Q: How does a binder grip a surface that mixes greasy side chains, exposed strand backbone and charged arginines? That is the problem posed by this site on a DUF192 domain-containing protein from Pseudomonadota.

Target: MARVLHCSTPAGGLRVKIADSFLTRALGLLVGPPLAQDEALFIAPCSSIHTIGMRYAIDVAFVDRDARVVRVFSQVRAGRIRVARGARAVLELRAGAAARQGLVRGVQLRELAAVLSP

Starting minibinder, 94 residues: EDELEELIEYFLDYMREMGAPEEEREEFRRLAREVAEDNGEDVDPDATYHIIAAATGAYNEDDIEVDFEELAKNTGSMASAAAILLLMALRSQR

This is the structural model for those sequences.
Amino acid sequence: MARVLHCSTPAGGLRVKIADSFLTRALGLLVGPPLAQDEALFIAPCSSIHTIGMRYAIDVAFVDRDARVVRVFSQVRAGRIRVARGARAVLELRAGAAARQGLVRGVQLRELAAVLSP
Amino acid sequence: EDELEELIEYFLDYMREMGAPEEEREEFRRLAREVAEDNGEDVDPDATYHIIAAATGAYNEDDIEVDFEELAKNTGSMASAAAILLLMALRSQR
Repeated sequence: MARVLHCSTPAGGLRVKIADSFLTRALGLLVGPPLAQDEALFIAPCSSIHTIGMRYAIDVAFVDRDARVVRVFSQVRAGRIRVARGARAVLELRAGAAARQGLVRGVQLRELAAVLSP
Repeated sequence: EDELEELIEYFLDYMREMGAPEEEREEFRRLAREVAEDNGEDVDPDATYHIIAAATGAYNEDDIEVDFEELAKNTGSMASAAAILLLMALRSQR
């Protein structure tokens, strides 16, 4: 079962599931149960995502090697590809959740930094 | 492995939904084998960016936004576009 970390955000907290299977890392939210409003799926290494086959929009936050947000794409519809230069990992969230949590460029998710730099 | 085949079938189903002819689906299977054989080395974190940037002409962007149909037009086929998406999934686990 996926490891879960509780991460502090500017607006509160986020339960972050760490993607730990081949299909979860490859397909993200396309497989498995839907996320709750305070949940996110963390995929590393990753600098790109696609929503091919999704049935709903999602929010996407790319982070660098220090788990600092470098780019946020809100309300990414199905059938889209997003790439963020310099990203080392990505958070996938319910549509609207990135804004609700205050995830903007520069925000650091310190609890995730250890996952990226063991 | 069985999980890789499941991922390949996922992309094949999408190509079928998008109207890809059998010839392009066969070509994707061939390309998918090549992509899977090349996966597993330490790679430049920007490698995916460069592949997509070359395919779309978006070299001056810090990030790239494209849809599948646009990628297929720019690369010349749905098979090529799907192979790039498979590479993305394997290299970045997505």

A: It has to cover the nonpolar patches while leaving polar groups with either a partner or access to water. All structures and binding outcomes discussed here come from computation, not measurement.

Q: Each design is compared with its parent, the best so far. Is Y49F/A89R likely to harm binding?

A: Yes, it is predicted to be harmful. In the parent, binder Y49 rests against target V83 and R85, and binder A89 against target A26. The mutant cannot be placed reliably. Arginine may be too large for the alanine's spot, but its effect cannot be separated from losing the tyrosine hydroxyl.

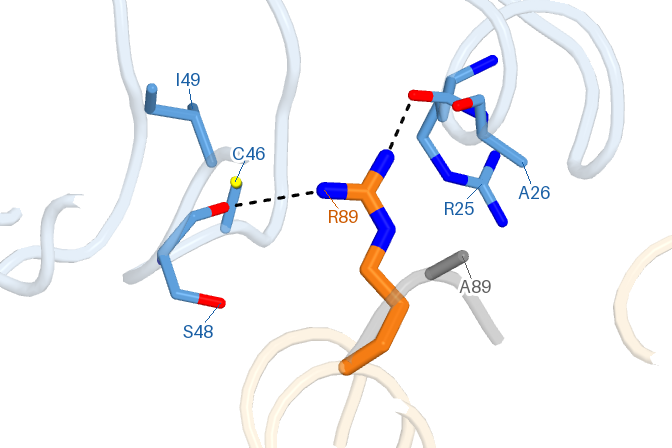
A89R, with the old side chain gray, the new one orange, and target R25, A26, C46, S48 and I49 blue. Dashes in these pictures mark polar contacts in a single prediction; some don't hold up in repeat predictions, and the text doesn't count them.

Q: After Q93E, does the binder hold the target more or less avidly?

A: Less avidly, the prediction suggests. Binder Q93, in helix 5, lies against target R25 and hydrogen-bonds to it. Glutamate might seem a natural partner for arginine, but no dependable pose emerges to explain why it fares worse.

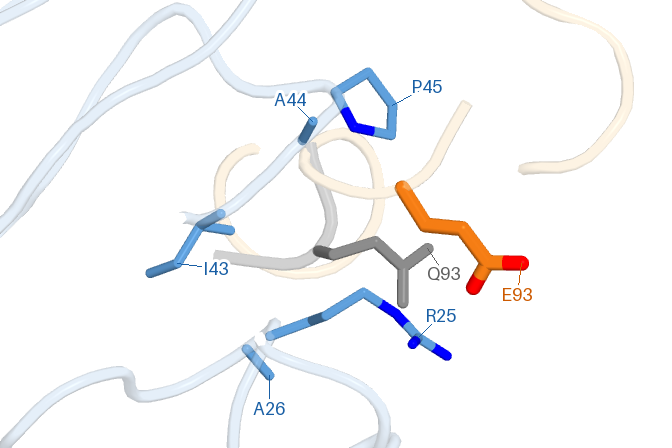
Q93E laid onto the parent's pose, near target R25, A26 and P45.

Q: What is the consequence of the binder mutation I52L?

A: None, as modelled. This helix 3 position goes from grazing target V83 to resting against it, with no clear benefit. The starting design remains the parent.

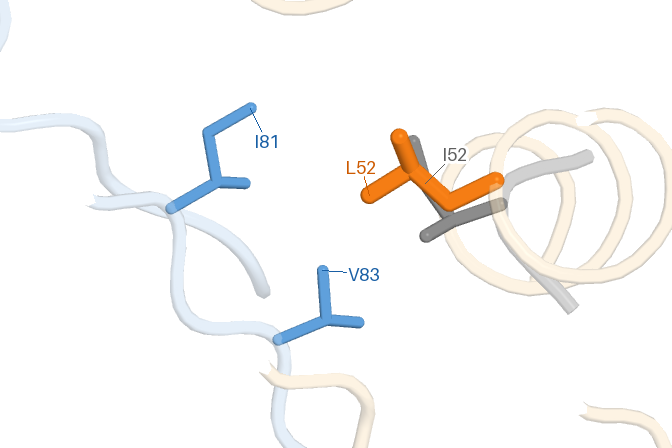
Binder I52L beside target I81 and V83.

Q: Does E3Y/V66R impair binding?

A: Yes, predicted binding is impaired. In the parent, binder E3 touches target F22, while binder V66, in strand 1, contacts target I81 and pairs with its backbone. A charge beside that isoleucine could be costly, but the mutant's pose is uncertain and either mutation may be responsible.

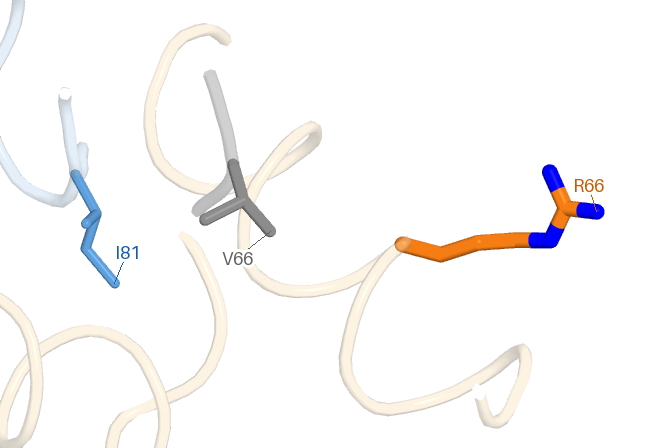
V66R laid onto the parent's pose, beside target I81.

Q: Imagine a binder that differs from the parent only by L85T. How would its affinity compare?

A: Its predicted affinity is higher, and it becomes the parent. Binder L85, in helix 5, contacts target H50, I52 and I81; threonine keeps only H50. Elsewhere, binder F11 reaches target I52 and binder D67 forms a salt bridge with target R80, though binder Q93 loses its hydrogen bond to target R25. A smaller, more polar residue may suit the histidine and let its neighbors settle.

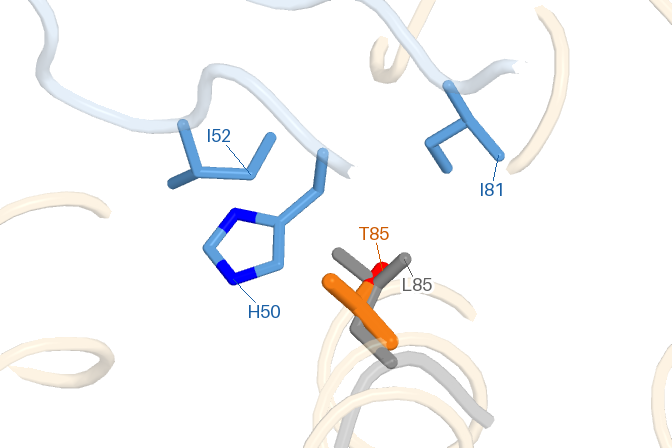
L85T with target H50, I52 and I81.

Q: Is E65A likely to be harmful?

A: No, it is predicted to be neutral, and the parent stays. Binder E65, in strand 1, forms salt bridges with target R71 and R82 and touches F73. Alanine keeps only a contact with R82. Perhaps those bridges barely repay the cost of taking their charges out of water.

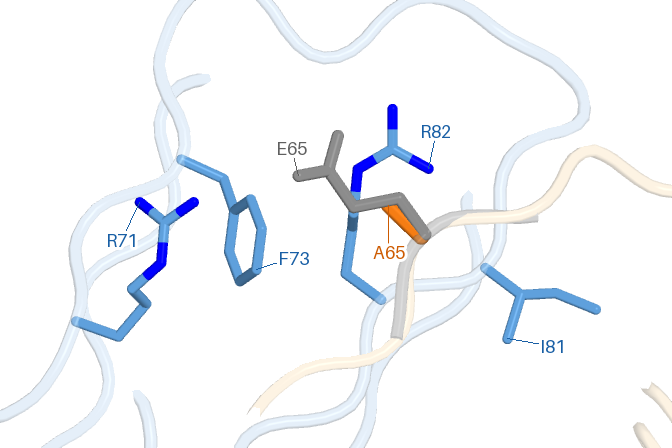
E65A with target R71, F73, I81 and R82.

Q: Is binding more or less avid after R91A/S92D?

A: Apparently neither; computed binding looks unchanged, so neither is kept. Binder position 91 gives up a faint touch on target P45. Where binder S92 only brushes the target, aspartate contacts target C46 and hydrogen-bonds to S47 and S48. Those gains may be offset by the loss of binder D67's bridge to target R80 and binder A89's contact with target A26.

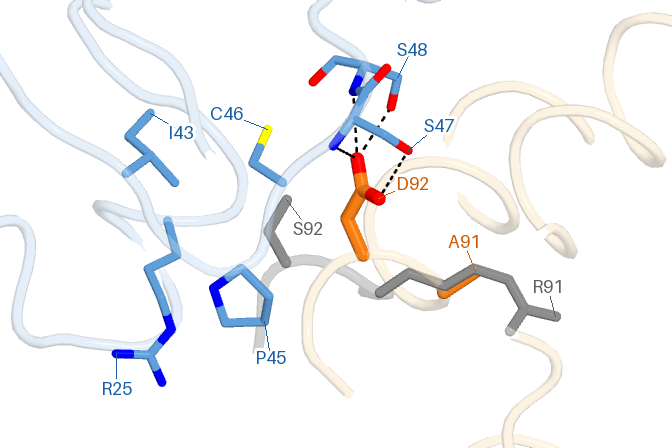
R91A/S92D near target P45, C46, S47 and S48.

Q: What verdict describes the effect of D63A?

A: Improvement, by prediction, and the mutation is carried forward. Binder D63, in strand 1, touches target R71 and F73 and forms a salt bridge with R71. Alanine gives up the bridge, keeps those neighbors and adds target A84. Among other shifts, binder D46 switches its bridge from target R85 to R88. This partly nonpolar spot may be a poor home for a carboxylate.

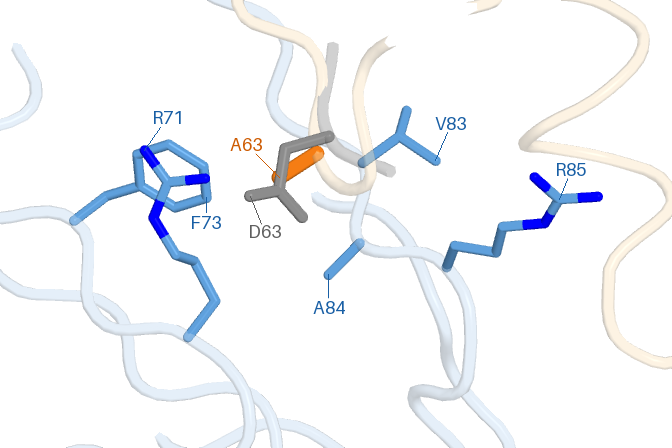
D63A with target R71, F73 and A84.

Q: Does V66W impair binding?

A: Yes, modelled binding is impaired. Tryptophan preserves the backbone pairing with target I81 and adds a hydrogen bond from its backbone to target R82, but valine's packing against I81 disappears. Binder A63 also loses target A84. The large ring probably cannot nestle where valine does.

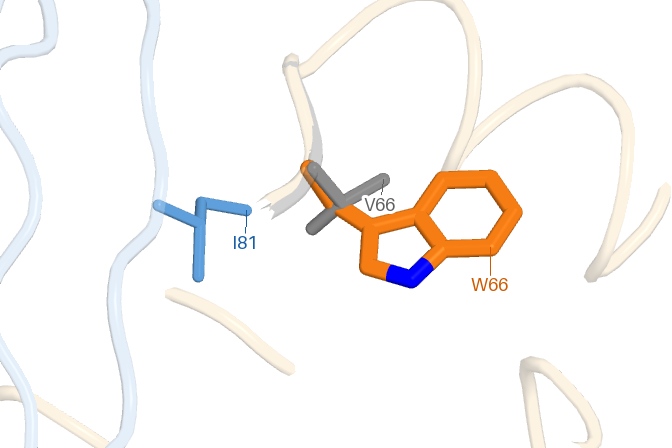
V66W beside target I81.

Q: Suppose the only change from the parent is M88V. How does affinity compare?

A: Higher affinity is expected, making this the new parent. Binder M88, in helix 5, lies against target S48 and I81, whereas valine meets target S48, I49 and H50. Binder I64 also regains contact with target V83, while binder E6 leaves target L23. A compact, branched side chain may seat the helix better on this target strand.

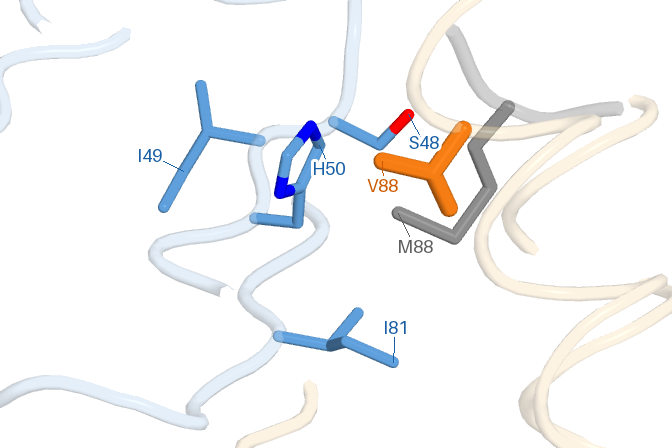
M88V with target S48, I49, H50 and I81.

Q: Is N60P/A89T likely to hurt binding?

A: No, it is predicted to help, and both mutations are kept. Binder loop position 60 has no lasting target contact before or after, and T89 touches target A26 as alanine does. Binder S92 gains a backbone pairing with target C46, and binder D46 returns its bridge from target R88 to R85. Proline might stiffen the loop, or threonine might fit more snugly; the contacts do not settle it.

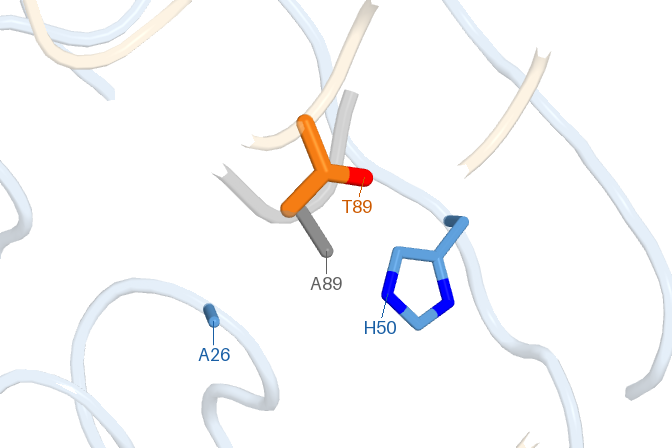
A89T with target A26 and H50.

Q: Does V66Y make the binder more or less avid?

A: Less avid, according to the prediction. Tyrosine retains valine's backbone hydrogen bonds to target I81 and R82 but loses the packing against I81. As with tryptophan, strand pairing apparently cannot make up for a poorly fitting side chain.

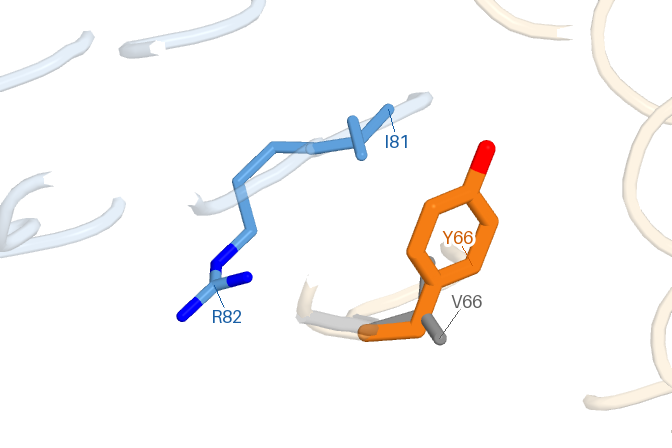
V66Y with target I81 and R82.

Q: Can you sum up F11V/A63W?

A: Decline, and the predicted drop is large. Binder F11, in helix 1, covers target H50 and I52, while valine makes no stable contact. Binder W63 touches target R71, F73 and A84, where the parent's alanine touches only R71. Uncovering the patch beneath phenylalanine is a plausible cause, though the bulky tryptophan may contribute.

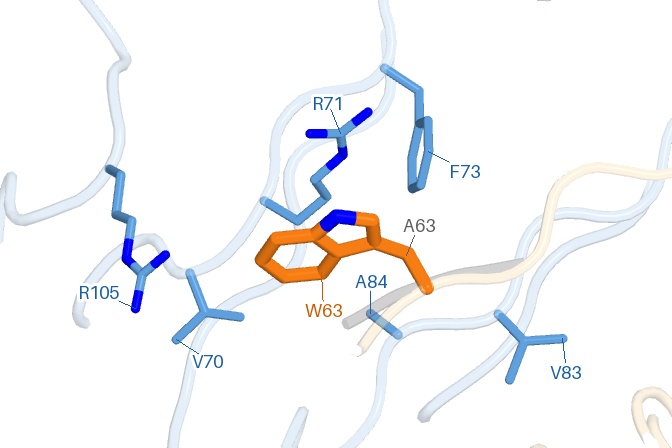
A63W with target R71, F73 and A84.

Q: Does L4I/A82M impair binding?

A: No, it improves predicted binding, and this design becomes the parent. Binder L4, in helix 1, only skims target F22, whereas isoleucine rests against it. Binder A82, in helix 5, has no steady partner, whereas methionine reaches target I52. Both add nonpolar contact, so either or both may account for the gain.

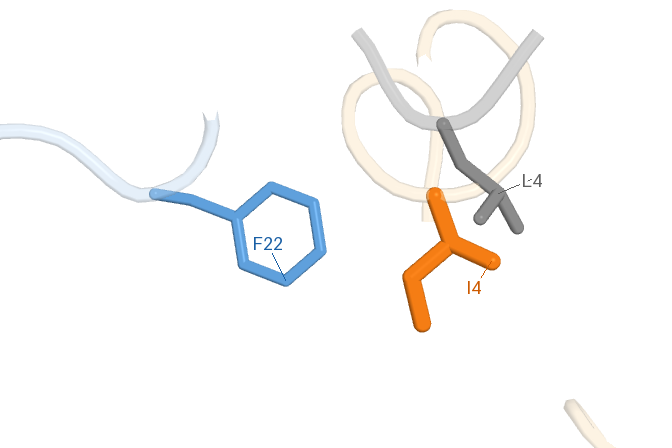
L4I beside target F22.

Q: Picture the parent with just Y49L. How would its affinity compare?

A: Its computed affinity is lower. Binder Y49, in helix 3, lies against target R85. Leucine touches both R85 and V83 of the target, yet binder F11 loses target I52, and binder A63 loses target F73 and A84. Tyrosine's flat ring may suit the arginine better and help keep the wider interface aligned.

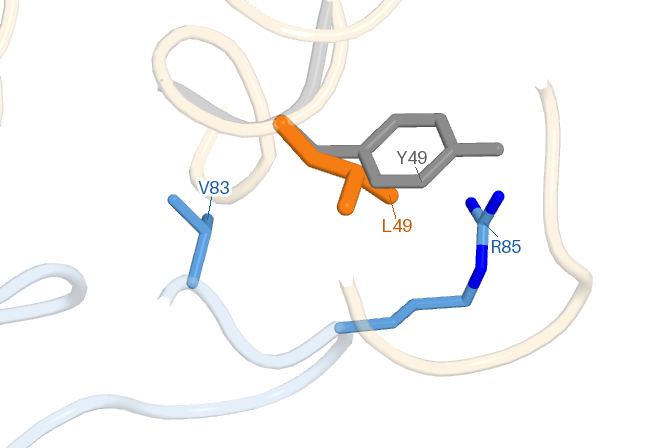
Y49L with target V83 and R85.

Q: Is H50Y/I64V in the binder likely to be harmful?

A: No, the prediction is neutral, and the parent stays. Binder H50, in helix 3, hardly reaches target R85, while tyrosine hydrogen-bonds to it. Binder position 64 pairs with the backbone of target V83 with either side chain. The added bond brings no clear net gain in this combination.

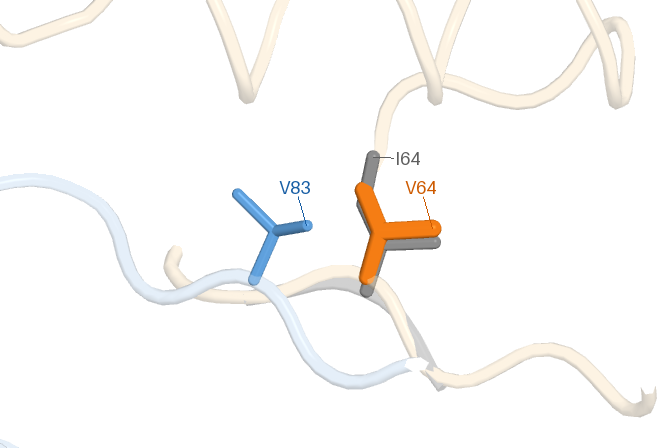
I64V beside target V83.

Q: Which design is best overall?

A: The one carrying L4I/N60P/D63A/A82M/L85T/M88V/A89T, which is predicted to bind far better than the start and has a confidently modelled interface.

Final sequence: EDEIEELIEYFLDYMREMGAPEEEREEFRRLAREVAEDNGEDVDPDATYHIIAAATGAYPEDAIEVDFEELAKNTGSMASAMAITLLVTLRSQR

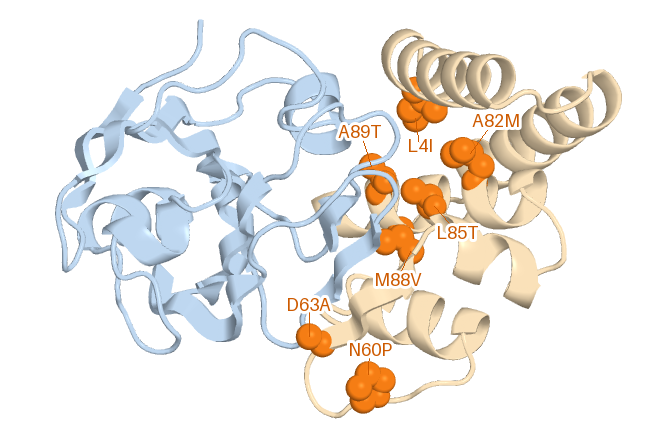
The final complex, with the target pale blue, the binder pale orange, and side chains that differ from the start as orange spheres.

Q: What does this target want from a binder?

A: The predictions favor nonpolar cover from helix 1. Binder I4 and L7 meet target F22, while the binder's aromatic Y10, F11 and Y14 spread over target L27, L30, H50 and I52. Binder F68 and M82 also close around that isoleucine.

They also favor backbone pairing of binder D62, I64, V66 and F68 with target R85, V83, I81 and G79, respectively. Along this stretch of the binder, alanine is preferred to aspartate at 63 and compact valine to large rings at 66. Nearby, tyrosine is preferred to leucine at binder position 49. In helix 5, small branched residues do well: threonine at 85 and valine at 88 each help individually, although V88 is not among the final design's steady contacts.

The changes to avoid are aromatics at binder position 66, Y49L and Q93E. Shrinking binder F11 or placing arginine at 66 or 89 is also suspect, though those appear only in double mutants. Extra salt bridges and hydrogen bonds are unreliable guides to predicted affinity here; side-chain fit seems to matter more.